# Mutational analysis of a nanobody designed against a phage RuvC nuclease

The target was the Holliday junction nuclease RuvC from an unclassified member of the Caudoviricetes. Enzymes of this family resolve four-way DNA junctions. The site combined a largely hydrophobic patch of strands and loops with a helix near the C-terminus that presented both charged and nonpolar side chains.

Target sequence: MNDECFRIVGIDPGSHCFGISVIDYDFEKKKFILRHAETFHANRVLTETSMELVLGDRGARHSKCREFLIERLNYFAPQLVSCESAYMKLKFVSAFQSLVEGIVMAREAVWAYKNTLPLFLIDPPTAKKAVGAPGRGGDKESVRKAIKLLIKEKKLLVDDDVVIDDLDEHSIDSIAIGFWLCLKWQLELQGII

Starting design, a nanobody (VHH) of 118 residues: QVQLVESGGGLVRPGGSLRLSCAASGSDFSFLAMGWYRQAPGKQRELVARILLGGFIKYADSVKGRFTISRDNAKNAVYLQMNSLKPEDTAVYYCNALDLQGGEENYWGQGTQVTVSS

Backbone model:
């Protein structure tokens, strides 16, 4: 029997640490399955001196994140992609600027993968609420605990090789971002919206 | 605010074909889930075909195998090819757009009449 699934990738953008998650909807089981989550560490990859001279340190990291994201999108071949939105509560202009640059890079990578595919943006509080975590006021483990509860209650299945406690915060956040879009798509599938 | 304009309706004999078109404007078409609904006199509006986000397509059971929905993002358009038409397909056909990036608002066209009659 052919295992037909609908695949969603969630993105937690950043120039130093770039998180992605892969969640499938299994039409036979009528359940979402977390297939993969990882963090790409752009700050740990050697940068060519000419790239840093032309683009600056932040630009060079964004270029590496772009290459990573394009490769993963082509490999995983998702039908939908979501990404963290720009968030005006950042204290420093350079942090906000870096986030906006990362989102533009993510949109361009999605365009390179499939030029008809929109990039869905979601603010962090709303993504956290989608997994059942506090949108505001939670500690850094609140999202992980919420995801573990979803798995315990079988509202989110998980592949055997994905160990939630081994994932860092960027991978964890990308799961929430992806799951938000999963729930939105499920409502559309069910005709509720 | 999304504007939808349907065209292509008309009178056709049973077994015939029609192709409906819907042009969308006023928003980024790539964020729109597009569909066709119909309403016969005295009945509630019903789904005919819909392209969900990401390309998954749903058809009403009554039209499967006879109708084909498609979209052309370059032209901001969605189409409904209707083959093997039956008298029970007679209805006003409405284009629908759901803007999933905004407030999840539904937009409707004016409707186009399809009449299948001897």
């Amino acid at each position: 029997m052919n295992d037909e699934c609908f695949r969603i990738v969630g993105i937690d953008p950043g120039s130093h640490c770039f998180g992605i998650s892969v969640i499938d909807y299994d039409f036979e089981k009528k359940k979402f399955i977390l297939r993969h989550a990882e963090t790409f560490h752009a700050n740990r990859v050697l940068t060519e001196t000419s790239m840093e001279l032309v683009l600056g340190d932040r630009g060079a990291r964004h270029s590496k994140c772009r290459e990573f994201l394009i490769e993963r999108l082509n490999y995983f071949a998702p039908q939908l992609v979501s990404c963290e939105s720009a968030y005006m509560k950042l204290k420093f202009v350079s942090a906000f600027q870096s986030l906006v640059e990362g989102i533009v890079m993510a949109r361009e990578a999605v365009w390179a993968y499939k030029n008809t595919l929109p990039l869905f943006l979601i603010d962090p509080p709303t993504a956290k609420k989608a997994v059942g975590a506090p949108g505001r006021g939670g500690d850094k483990e609140s999202v992980r605990k919420a995801i573990k509860l979803l798995i315990k209650e079988k509202k989110l299945l998980v592949d055997d090789d994905v160990v939630i406690d081994d994932l860092d915060e960027h991978s964890i956040d990308s799961i929430a971002i992806g799951f938000w879009l999963c729930l939105k798509w499920q409502l559309e599938l069910q005709g509720i919206i | 605010q999304v504007q939808l304009v349907e065209s292509g309706g008309g009178l056709v004999r049973p077994g015939g074909s029609l192709r409906l078109s819907c042009a969308a404007s006023g928003s980024d078409f790539s964020f729109l889930a597009m569909g066709w609904y119909r309403q016969a006199p005295g009945k509630q509006r019903e789904l005919v075909a819909r392209i969900l986000l990401g390309g998954f397509i749903k058809y009403a059971d009554s039209v499967k195998g006879r109708f084909t929905i498609s979209r052309d993002n370059a032209k901001n358009a969605v189409y409904l090819q209707m083959n093997s038409l039956k008298p029970e397909d007679t209805a006003v056909y409405y284009c629908n757009a759901l803007d999933l990036q905004g407030g999840e608002e539904n937009y409707w066209g004016q409707g186009t009449q399809v009449t299948v009659s001897s």

Residues are numbered sequentially along each chain, without an antibody numbering scheme. All structures were modeled, and every effect on binding should be read as a prediction drawn from them, not a measurement.

In the starting design, S30 and F31 of CDR1 lay against the target segment from P118 to F120. CDR2 reached target F27, L80, F120 and the helix through L52, L53, F56 and K58. In CDR3, L98 met target I193, while L100 and E104 engaged target K184. Each variant was made from the best design so far and compared with it.

## 1. A33R/G54L

A33R in CDR1 and G54L in CDR2 together reduced predicted binding. Both original residues had made only marginal contact. Binder R33 now donated a hydrogen bond to the backbone of target I193, L54 rested against target F6, Q79 and L80, and Q101 gained a hydrogen bond to the backbone of target L121. However, binder L53 lost its backbone hydrogen bond to target W185, and F56 separated from target L189. The added bulk may have displaced CDR2, although neither mutation was tested alone.

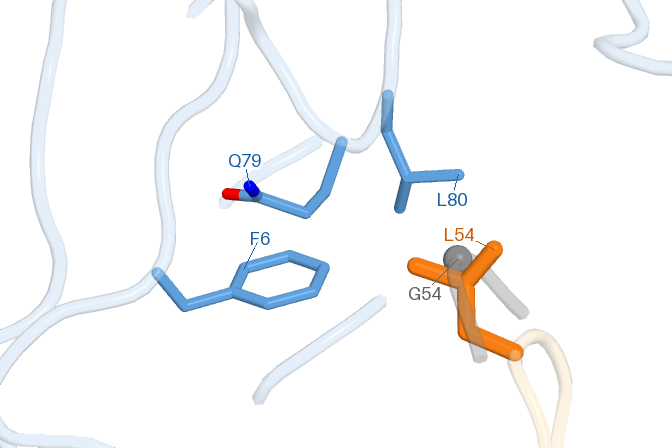
G54L beside target F6, Q79 and L80, with the old side chain in gray, the new one in orange and target residues in blue. Here and below, any dashes link polar atoms that lie close in one sampled model; the text goes by what most predictions agree on, which may be fewer bonds.

## 2. I51L/L98I

The pairing of I51L in CDR2 with L98I in CDR3 was strongly disfavored by the calculation. Binder I51 had only grazed target E188, whereas L98 had lain against target I193. The variant could not be placed reliably on the target. Both mutations preserved hydrophobicity and moved only a branch point, suggesting that shape mattered at one position or both.

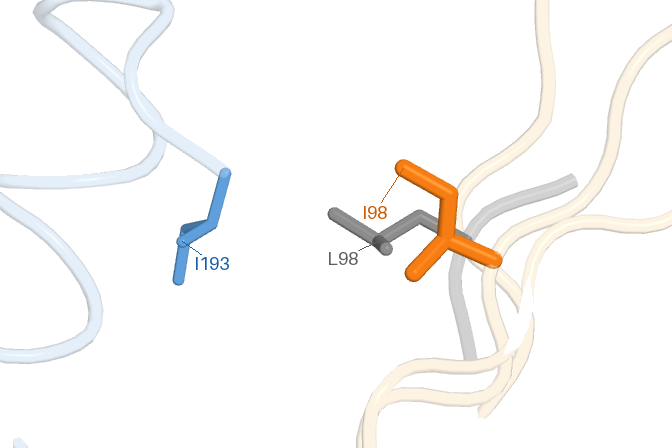
L98I shown with target I193.

## 3. F31L

With F31L in CDR1, predicted binding was greatly reduced. The phenyl ring had covered target P118, L119 and F120, and no dependable binding geometry emerged without it. Aromatic faces stack well against proline and other rings, which a smaller, branched leucine probably could not reproduce.

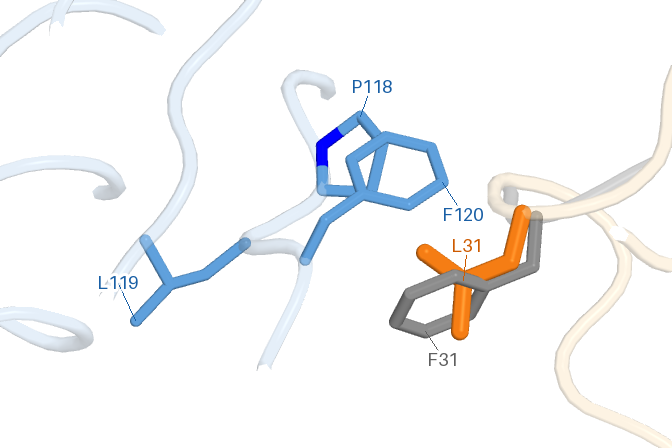
F31L beside target P118, L119 and F120.

## 4. L100P

The calculation strongly disfavored L100P in CDR3. Leucine had leaned on target K184, while the proline variant gave no trustworthy complex. Proline restricts the backbone and removes an amide hydrogen, so it may have distorted the loop as well as shortening the side chain.

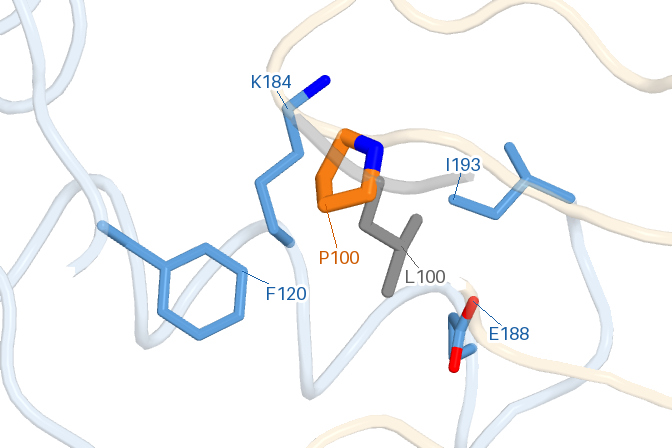
L100P with target F120, K184, E188 and I193.

## 5. L52R

The CDR2 mutation L52R sharply reduced predicted binding. Leucine had sat against E188 and L189 of the target helix. Although arginine could in principle pair with that glutamate, the variant's position on the target was uncertain. A long, charged side chain was presumably a poor replacement for compact nonpolar contact.

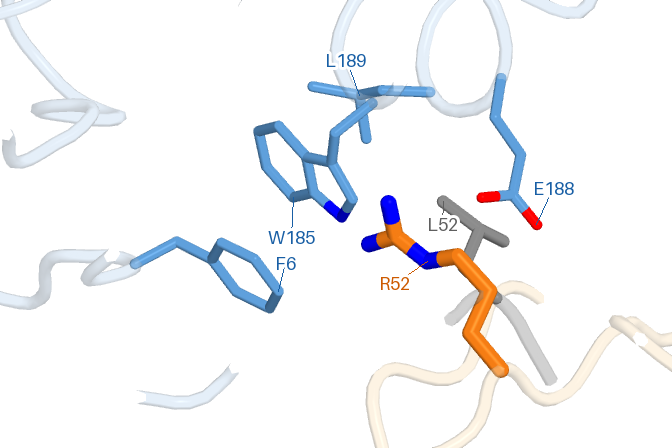
L52R, overlaid on the earlier design's pose, with target F6, W185, E188 and L189.

## 6. L52T

At the same position, L52T was heavily disfavored by the calculation. No reliable complex was obtained, but threonine is shorter and more polar than leucine and may have left target E188 and L189 poorly covered. Together with the arginine result, this suggested a need for a medium-sized hydrophobic residue.

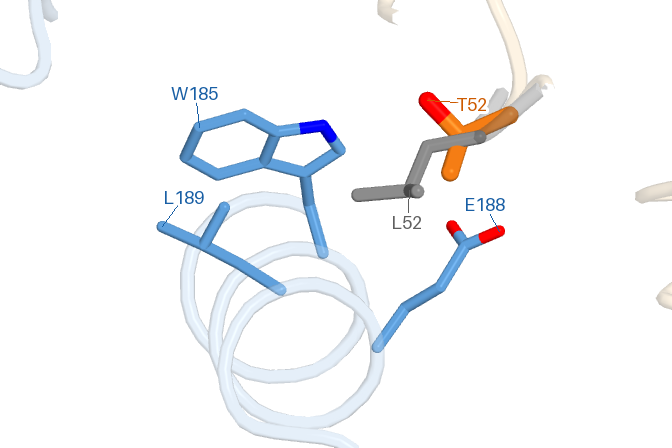
L52T, superimposed on the earlier design's pose, with target W185, E188 and L189.

## 7. G54H

G54H in CDR2 led to a large reduction in predicted binding. Glycine had made only glancing contact with target F6, Q79 and L80, and the histidine variant had no well-defined placement. Both variants that enlarged this position were disfavored, consistent with limited room or a backbone conformation best suited to glycine.

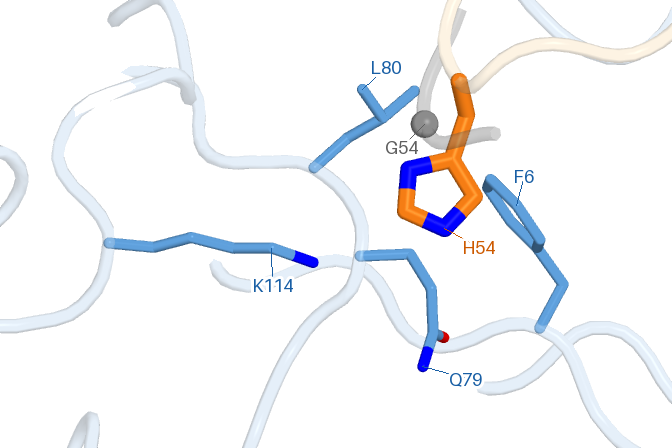
G54H near target F6, Q79, L80 and K114.

## 8. F31V/L100Y

When F31V in CDR1 was combined with L100Y in CDR3, predicted binding was greatly reduced. The original residues had contacted target P118 to F120 and target K184, respectively, but their replacements could not be located with confidence. Given the F31L result, loss of the CDR1 ring was a plausible cause. The effect of the tyrosine could not be separated from it.

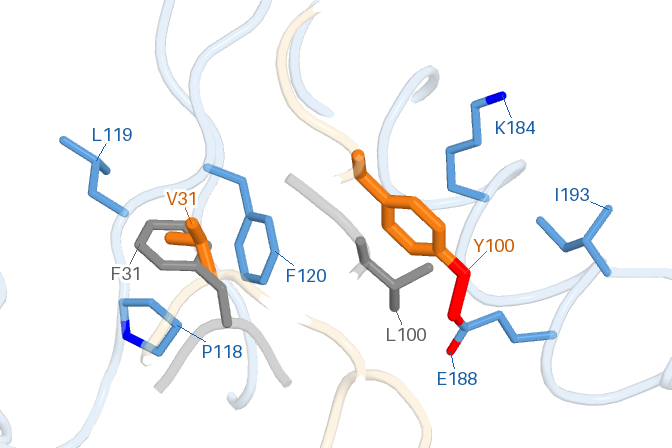
F31V/L100Y with target P118, L119, F120, K184, E188 and I193.

## 9. F31M/F56H

F31M in CDR1 with F56H in CDR2 was disfavored by the calculation. Binder F31 had covered target P118 to F120, and F56 had met target F27 and L189. The new complex was too uncertain to assign contacts. Methionine lacks a ring and histidine is more polar than phenylalanine, so either could have impaired hydrophobic contact. The starting design remained the best design so far.

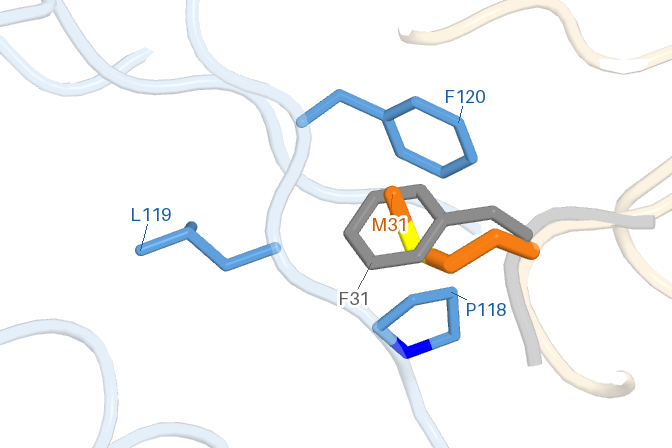
F31M alongside target P118, L119 and F120.

## 10. L53I

The CDR2 mutation L53I improved predicted binding. Isoleucine retained leucine's contacts with target L80 and F120, along with the backbone hydrogen bonds to target W185 and E188. It also settled against E188, while binder L100 gained contact with target F120. Branching closer to the backbone may have given a better fit between the target's strands and helix. L53I was carried forward.

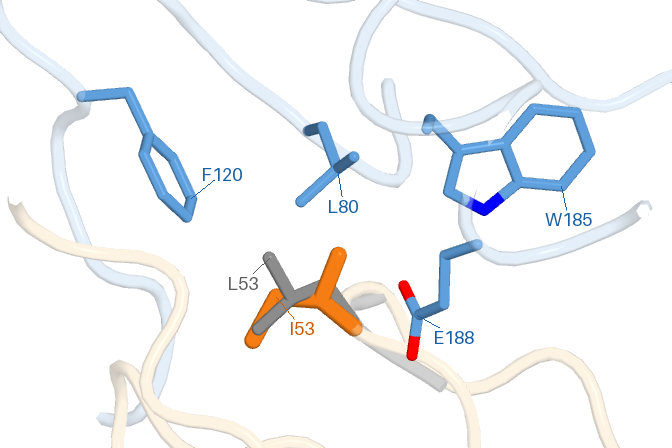
L53I among target L80, F120, W185 and E188.

## 11. F31Y/L100Y

When F31Y in CDR1 was combined with L100Y in CDR3, predicted binding was improved. Binder Y31 kept the ring contacts with target P118, L119 and F120, and added hydrogen bonds to target R107 and the L119 backbone. Binder Y100 preserved contact with target F120 and K184 and extended to E188, with which it formed a hydrogen bond. Elsewhere, binder E104 came to lie along target K184, and I53 lost its packing against target E188.

Each tyrosine appeared to add polar interactions while preserving nonpolar contact, though their shares of the gain were unresolved. The presence of L100Y here made F31V the likelier liability in variant 8, albeit on a different background. Both tyrosines were carried forward with L53I.

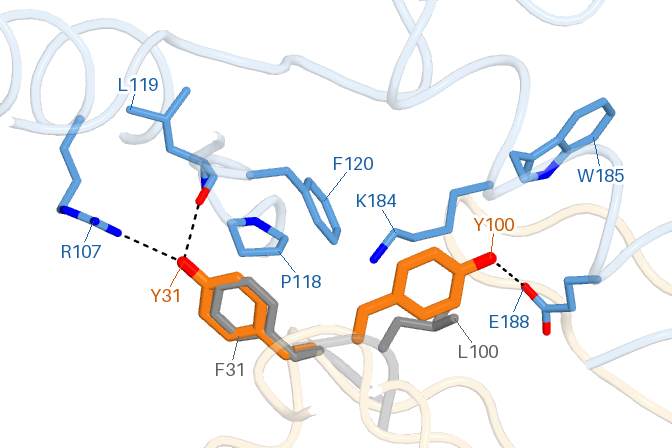
F31Y/L100Y with target R107, P118, L119, F120, K184, W185 and E188.

## 12. E104M

The calculation favored E104M in CDR3. Glutamate had both lain against target K184 and formed a salt bridge with it, whereas methionine kept only the packing. The contacts alone therefore did not explain the gain. An exposed salt bridge can contribute little once desolvation is paid for, and methionine may have better suited the lysine's aliphatic stem. E104M joined the best design so far.

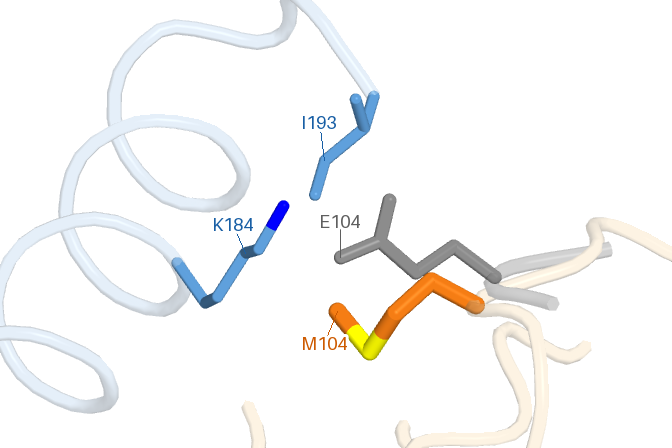
E104M beside target K184 and I193.

## 13. R50H

With R50H in CDR2, predicted binding was sharply reduced. In the best design so far, arginine rested against target E188 and formed a salt bridge with it. Histidine kept contact but offered only a hydrogen bond. Being shorter and mostly neutral, it probably compensated less well for a carboxylate surrounded by binder side chains.

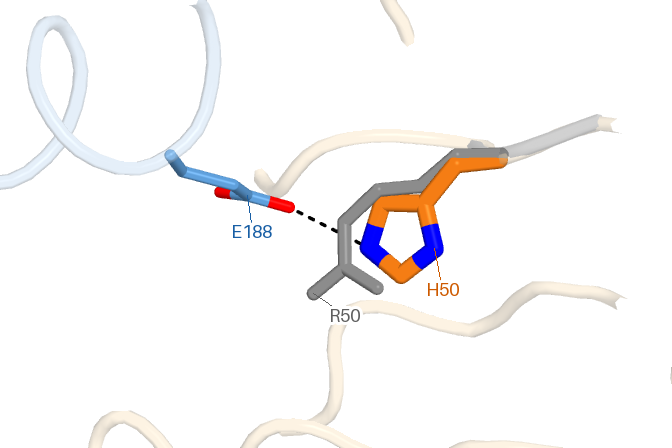
R50H shown with target E188.

## 14. Y100M

Y100M in CDR3 was disfavored by the calculation. Methionine still touched target F120, K184 and E188, but lost the contact with target L181 and the hydrogen bond to E188. Binder R50 also ceased to pack against that glutamate. New backbone hydrogen bonds from binder M100 and G102 to target K184, and contact between binder M104 and target L187, did not compensate. This single mutation supported a contribution from the tyrosine itself, probably through both ring and hydroxyl.

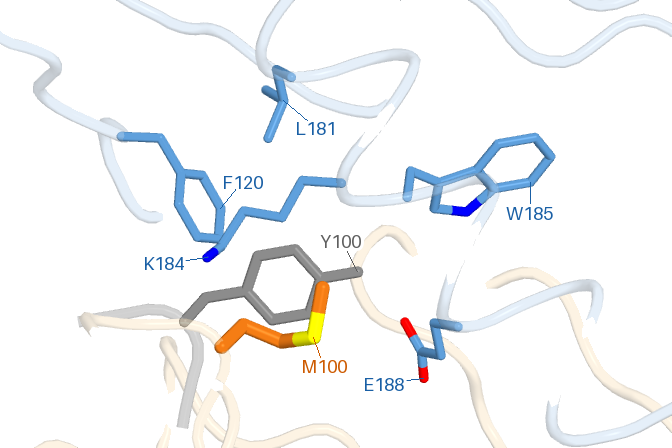
Y100M among target F120, L181, K184, W185 and E188.

## 15. I51A

The CDR2 mutation I51A left predicted binding essentially unchanged. Both residues made only slight contact with target E188, so this side chain appeared to contribute little to the interface. That tolerance pointed toward L98I as the liability in variant 2, although leucine at position 51 need not behave like alanine. I51A was not carried forward.

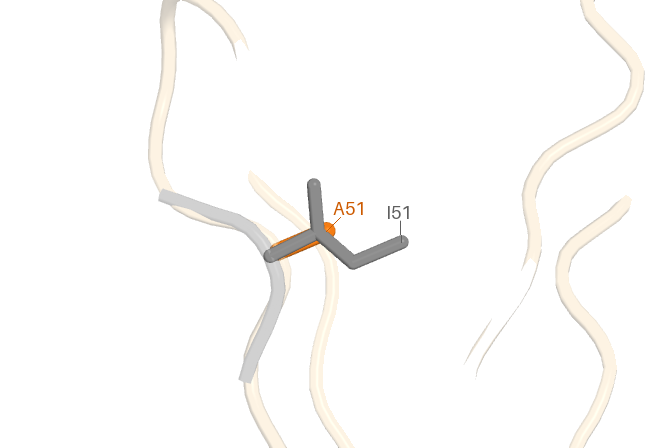
I51A, with no target residue close enough to be drawn.

## 16. Y31W

Y31W in CDR1 greatly reduced predicted binding. Tyrosine had lain against target P118 and F120 while hydrogen bonding to target R107 and the L119 backbone. The tryptophan variant yielded no reliable arrangement. Its larger ring system lacks the hydroxyl and may not have fitted, implying that aromatic character alone was insufficient.

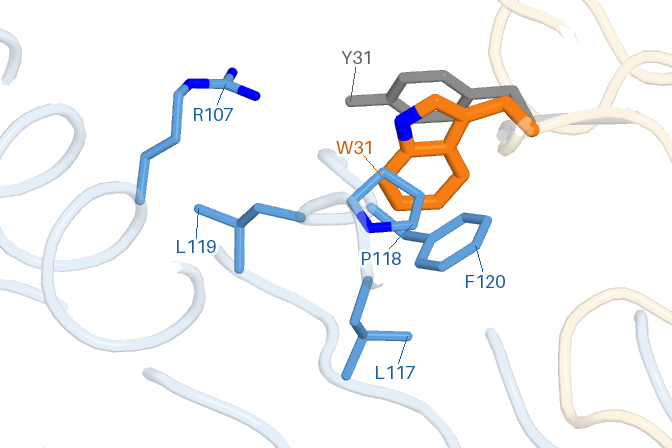
Y31W, overlaid on the earlier design's pose, with target R107, L117, P118, L119 and F120.

## 17. I53N

The calculation strongly disfavored I53N in CDR2. Isoleucine had contacted target L80 and F120 while its backbone bonded to target W185 and E188, and the variant could not be positioned with confidence. Asparagine is of broadly similar size, but burying its polar amide against these hydrophobic residues was probably costly.

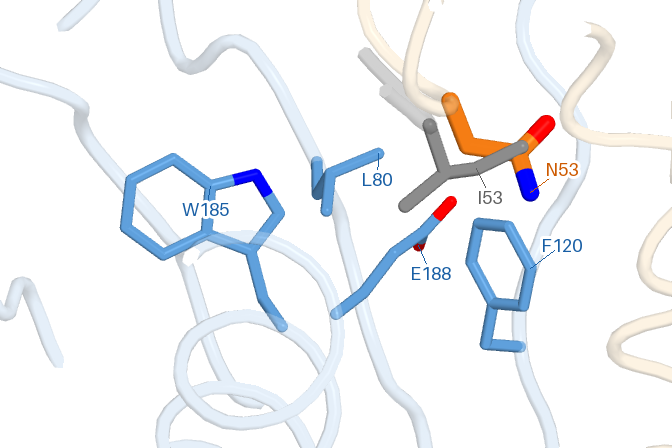
I53N with target L80, F120, W185 and E188.

## The final design and the preferences of the site

The best design overall was variant 12, which carried F31Y/L53I/L100Y/E104M. Its predicted binding was greatly improved over the start, and its interface was modeled with confidence.

Final sequence: QVQLVESGGGLVRPGGSLRLSCAASGSDFSYLAMGWYRQAPGKQRELVARILIGGFIKYADSVKGRFTISRDNAKNAVYLQMNSLKPEDTAVYYCNALDYQGGMENYWGQGTQVTVSS

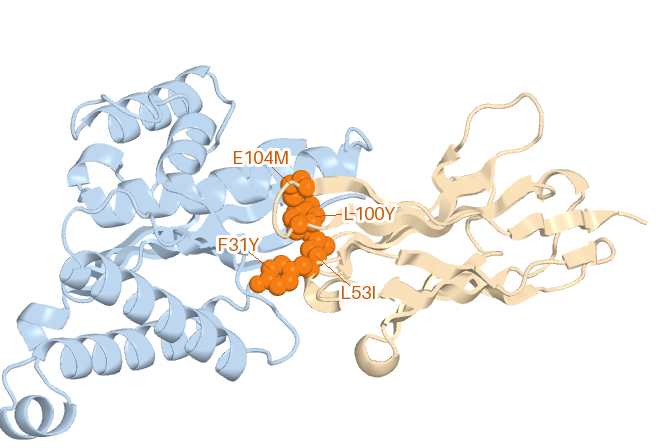
The final complex, with the target in pale blue, the binder in pale orange and the side chains that differ from the start as orange spheres.

The predictions favored a binder that covered the hydrophobic surface around target F120 while satisfying the polar groups beside it. Binder position 31 called for a six-membered aromatic ring against target P118 and F120, with tyrosine also reaching target R107 and the L119 backbone. Position 53 needed a branched hydrophobic residue, preferably isoleucine, against target L80 and F120. Along the helix, target E188 was best served by a salt bridge from binder R50, nonpolar contact from L52 and a hydrogen bond from Y100. Methionine was preferred to glutamate at position 104, beside target K184. Binder F56 and L98 supplied further hydrophobic contact, though neither was tested alone, and position 51 tolerated alanine.

The calculations argued against aliphatic or oversized residues at binder position 31, polar or charged residues at 52, a polar residue at 53, added bulk at 54, proline at 100 and loss of the positive charge at 50.